Designing a minibinder against 4-oxalocrotonate tautomerase

Our target is 4-oxalocrotonate tautomerase, a small bacterial enzyme, here from Burkholderiaceae. The site combines an exposed beta strand with a neighboring helix. A 90-residue minibinder pairs its fourth strand with that strand and lays its second helix alongside the target's.

Here is the target sequence: MPFANFKFPEGILDAATKEEIIHRTTAMFVEYFGEGVRPYSMVLVDEVVDGGWGRADETLTLAKMGIPPKQPA

And here is the starting binder: SPMSFTIYISYEGGRPKIVIADRKLSPAEVAEAAKDNDVAVVVKNLDSEAARKHLARVIPEAKDFGREMADLFRSQGVDPDEAQIEITIA

The structures are computed rather than measured, so every effect on binding is a prediction too.

We begin with I89L, and predicted affinity rises. Near the end of the binder's pairing strand, isoleucine touches the target's F33, whereas leucine also reaches F29 and Y32. Branching farther from the backbone probably suits this aromatic cluster. This variant becomes the current lead.

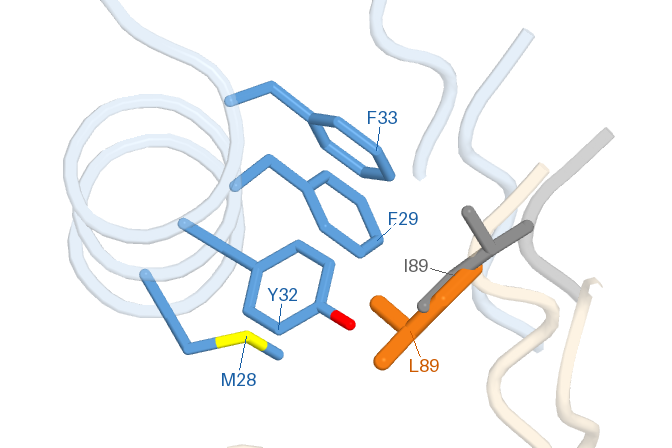
I89L beside target M28, F29, Y32 and F33, with the old side chain gray, the new one orange and target residues blue. Throughout, dashed lines are the polar contacts of just the one model drawn; a bond that most other predictions lack is treated as absent in the text.

With Q84T, predicted affinity is essentially unchanged. This strand position gives up its contact with target W53 but retains its backbone hydrogen bond to K7, suggesting that the W53 contact adds little. We keep glutamine.

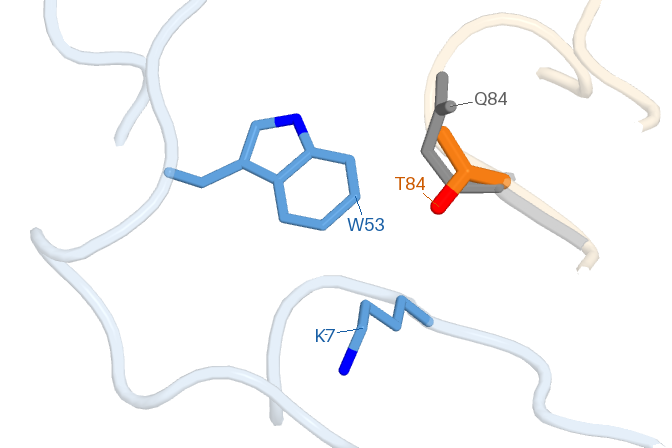
Q84T beside target K7 and W53.

Next comes H54F+L89M, a poorer predicted binder than the current lead. On the binder's helix, position 54 trades a hydrogen bond to target Y32 for nonpolar contact, while methionine meets the same aromatic rings as leucine. The lost bond is a plausible cause, but this round cannot separate the mutations.

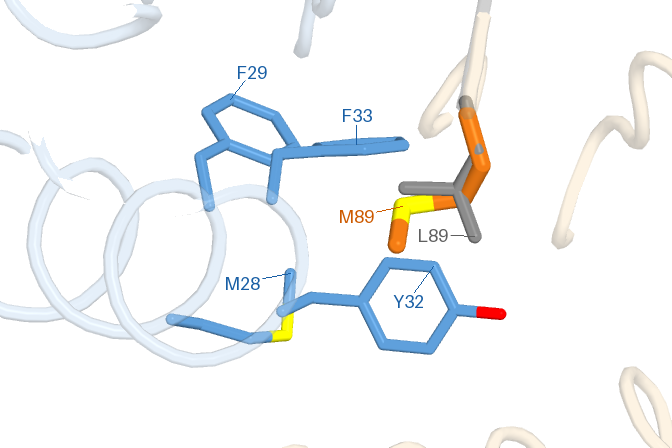
L89M beside target M28, F29, Y32 and F33.

E68Y is expected to hurt badly. Glutamate on the binder's helix forms a salt bridge with target R24. Tyrosine still lies against that arginine but offers no opposite charge, and binder L72 loses touch with R24 as well. The charge pairing appears to matter.

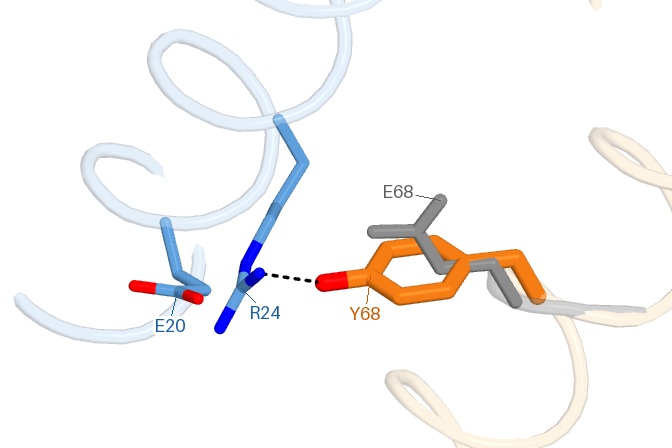
E68Y near target E20 and R24.

For M69E+E86K, predicted affinity falls sharply. In the current lead, the helix residue M69 rests against target F6 and R24, and E86 pairs with the backbone of target N5. The variant cannot be placed reliably, so its contacts are unknown. Burying a charge beside F6 could be costly, though either mutation may contribute.

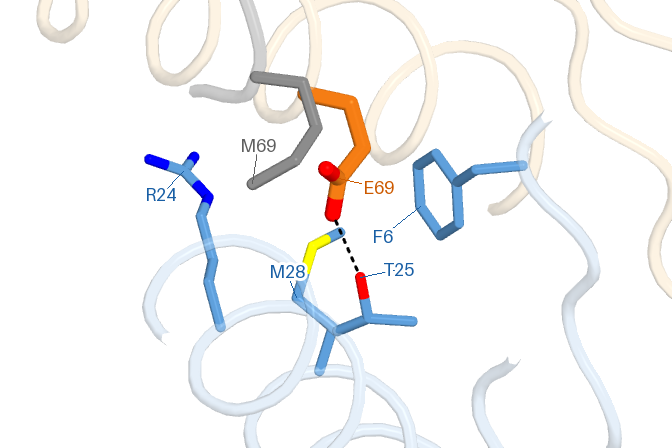
M69E among target F6, R24, T25 and M28.

F65L+L72A gives a much poorer predicted binder. Both positions lie on the binder's helix, where F65 contacts target F6, T25 and M28, and L72 covers target E20, I21 and R24. Again, no trustworthy bound arrangement emerges. Shrinking both side chains presumably removes too much hydrophobic packing.

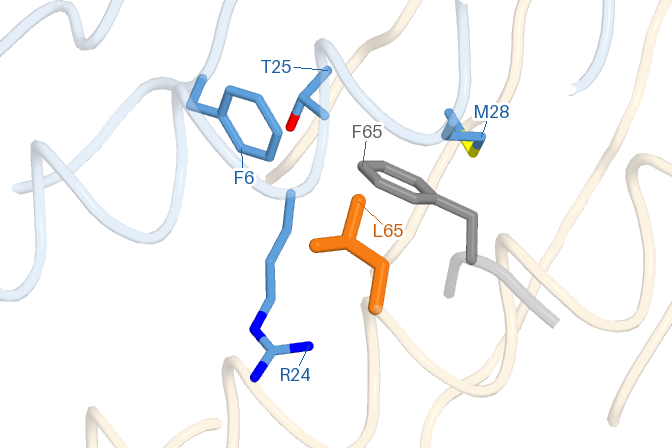
F65L among target F6, R24, T25 and M28.

Now we take H54F alone, and predicted affinity falls steeply. The hydrogen bond to target Y32 disappears, and phenylalanine finds no lasting partner, which suggests that histidine's polar ring is useful here. The contacts do not clearly explain why the loss is milder alongside L89M, although F54 does touch Y32 in that variant.

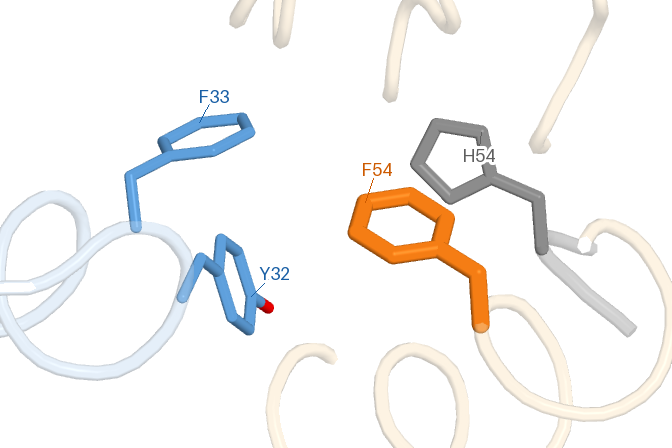
H54F near target Y32 and F33.

A90W is expected to hurt. The binder's terminal alanine pairs backbone to backbone with target M1. Tryptophan spreads over M1, P2 and F3 and still hydrogen bonds to M1, but no longer through that pairing. Added surface may not compensate for a disturbed strand end.

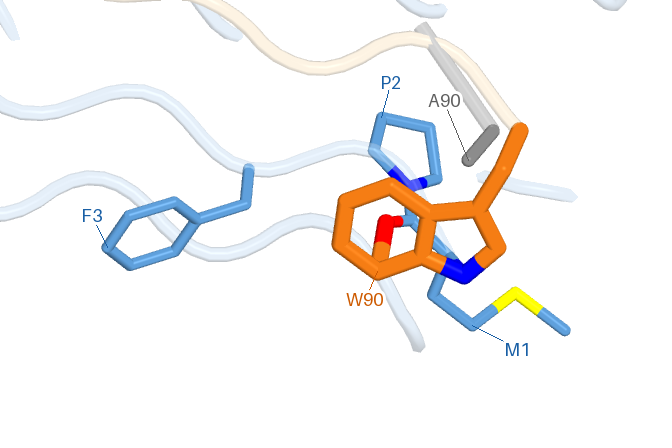
A90W beside target M1, P2 and F3.

Q76A+E82L makes a better predicted binder. On the binder's helix, alanine stays against target T17 without glutamine's hydrogen bond. In the following loop, glutamate contacts target P9, I12 and L60, while its leucine replacement contacts target I12 and M65. A nonpolar residue plausibly suits those neighbors, but neither mutation is tested alone. Both join I89L in the current lead.

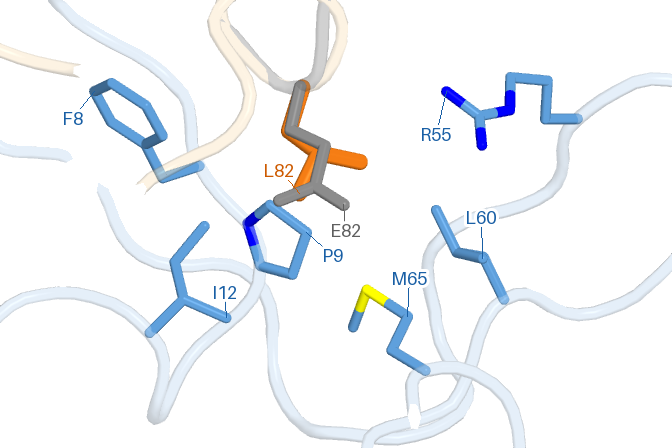
E82L among target F8, P9, I12, R55, L60 and M65.

With F65L+F73Y, predicted affinity falls a long way. Leucine only grazes the target patch of F6, T25 and M28 that phenylalanine fills. Farther along the binder's helix, tyrosine keeps target F8 but loses F6 and I21. A smaller side chain and a hydroxyl in nonpolar surroundings could both loosen this core.

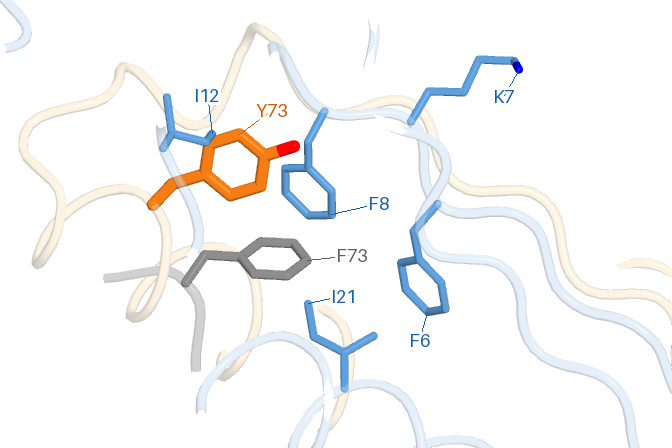
F73Y near target F6, K7, F8, I12 and I21.

L89P is a poorer predicted binder. Proline retains only F33 from the target's aromatic cluster, and binder R57 and V58 lose their contacts with target Y32. Proline is short and lacks a backbone NH, so it probably suits neither the pocket nor the strand.

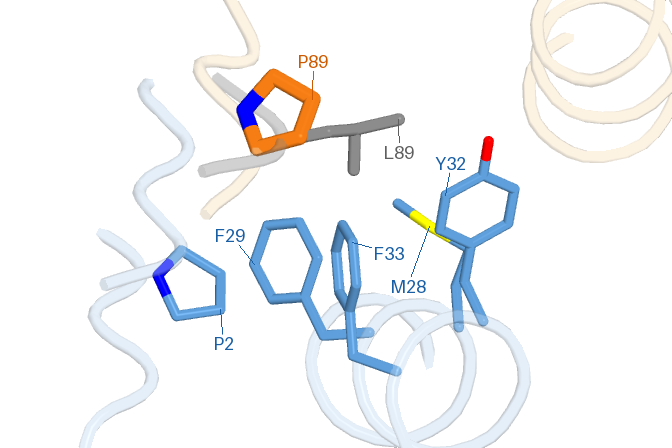
L89P near target P2, M28, F29, Y32 and F33.

At the same position, L89F leaves predicted affinity about level. Phenylalanine preserves contact with target F29, Y32 and F33 and adds M28. The pocket seems to accept a larger hydrophobic residue without rewarding it, so leucine stays.

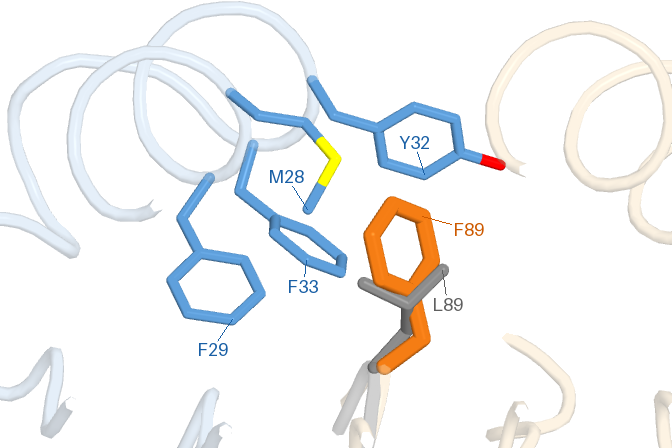
L89F beside target M28, F29, Y32 and F33.

In the round with F73V, predicted affinity falls. From the binder's helix, phenylalanine spans target F6, F8 and I21, but valine reaches only F8. This single mutation suggests that the ring's reach is what the patch needs.

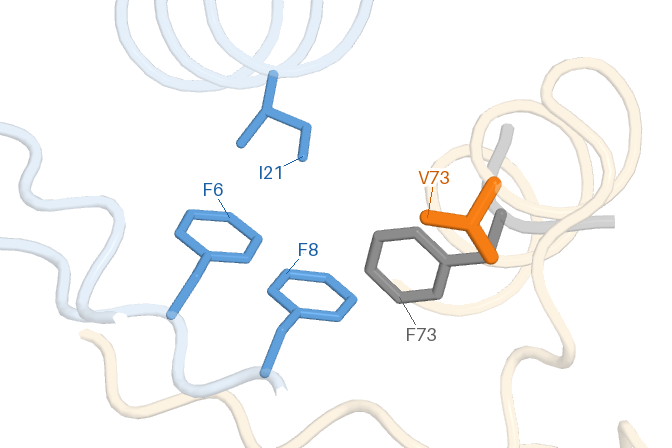
F73V beside target F6, F8 and I21.

L89K is expected to hurt. Lysine still lies along target Y32 and F33 but misses F29, and it brings a charge toward a nonpolar cluster. Isoleucine and proline also miss F29 and trail leucine, which points to a preference for a hydrophobic residue that reaches across the pocket.

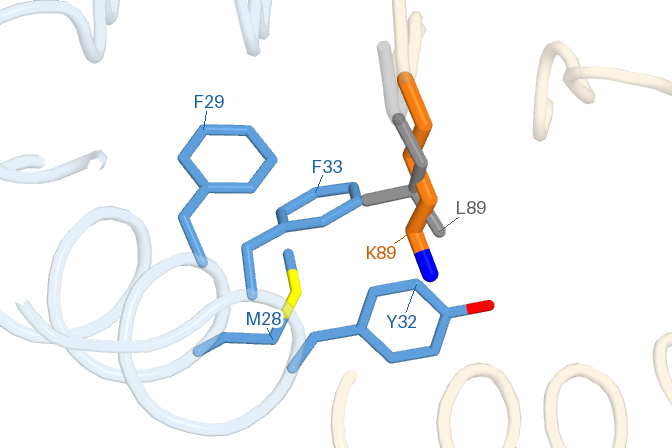
L89K beside target M28, F29, Y32 and F33.

E61F is expected to help. Glutamate on the binder's helix touches only target Y32, whereas phenylalanine nestles among M28, F29, Y32 and F33. Its neighbors adjust: binder D64 gains a hydrogen bond to Y32, while binder R57 and V58 stop packing against it. An aromatic ring likely matches this greasy surface better than a carboxylate does. We carry E61F into the current lead.

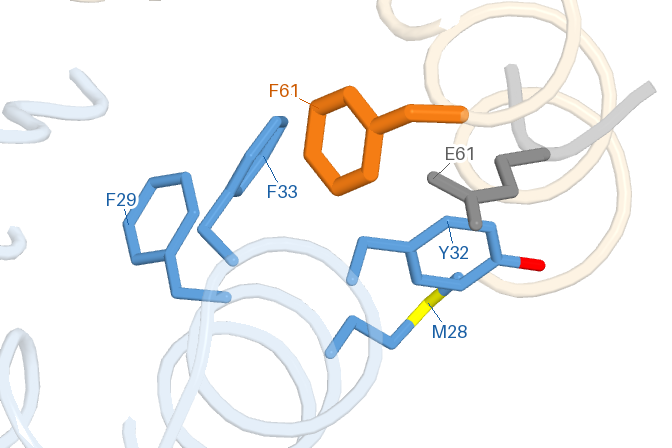
E61F among target M28, F29, Y32 and F33.

I85F yields a poorer predicted binder. Either side chain at this strand position contacts target F6, but with phenylalanine, binder L82 loses target P9. The ring gains no new partner and may crowd its surroundings.

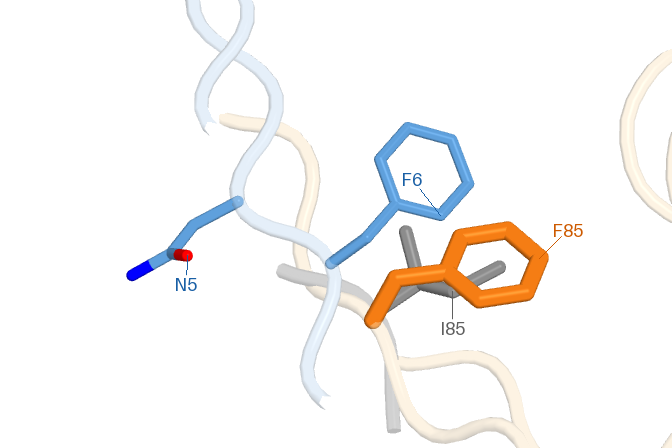
I85F beside target N5 and F6.

With T88I, predicted affinity holds roughly steady. The binder's strand keeps its backbone hydrogen bond to target F3, and isoleucine adds packing against that residue with no evident benefit. Threonine remains.

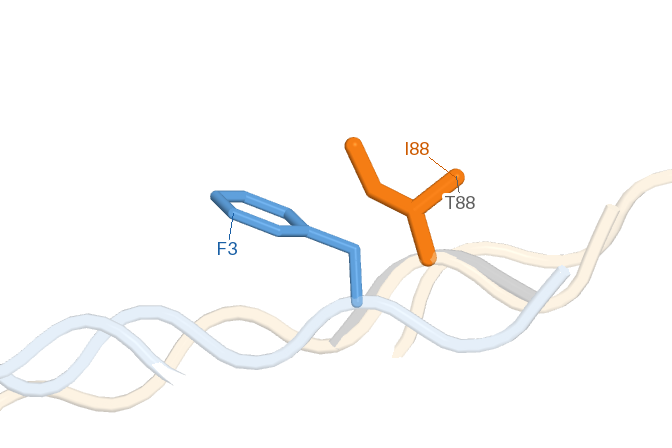
T88I beside target F3.

E86R+A90I is expected to make little difference. Both strand positions keep their backbone bonds, to target N5 and M1 respectively, and binder L89 picks up target P2. These positions seem to work mainly through their backbones, and the current lead stands.

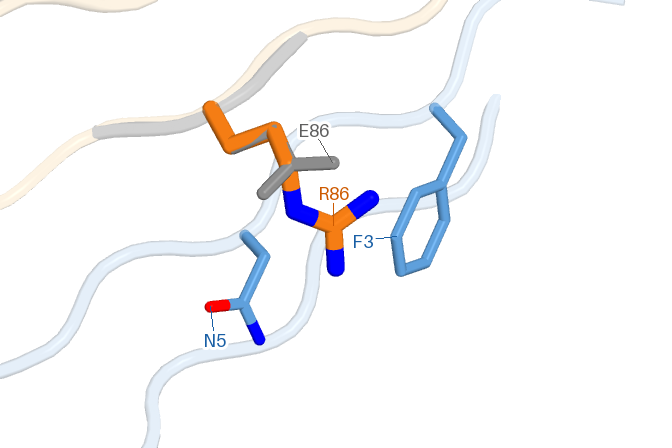
E86R near target F3 and N5.

The best design overall is therefore E61F+Q76A+E82L+I89L, a far better predicted binder than the start, with a confidently modeled interface.

Its sequence is: SPMSFTIYISYEGGRPKIVIADRKLSPAEVAEAAKDNDVAVVVKNLDSEAARKHLARVIPFAKDFGREMADLFRSAGVDPDLAQIEITLA

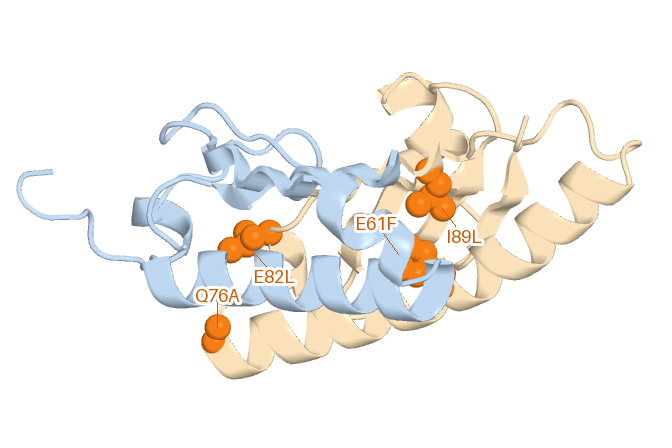
The final complex, with the target pale blue, the binder pale orange and side chains that differ from the start as orange spheres.

So what does this target want? The predictions favor a hydrophobic face on the binder's helix, with F65, M69, L72 and F73 covering the region around target F6, F8, I21 and M28. They favor phenylalanine at binder position 61 and leucine or phenylalanine at 89, facing the target's F29, Y32 and F33. Alanine at 76 and leucine at 82 are favored as a pair.

Around that core, they favor a negative charge at binder position 68 for target R24, a hydrogen-bonding partner for target Y32, and intact backbone pairing through binder positions 84, 86, 88 and 90, where side chains have more freedom. They argue against shrinking the core or adding charge to it, against proline or lysine at 89, and against phenylalanine at 54 or 85 or tryptophan at 90. Extra bulk is expected to help only where it finds a matching surface without disturbing the contacts already there.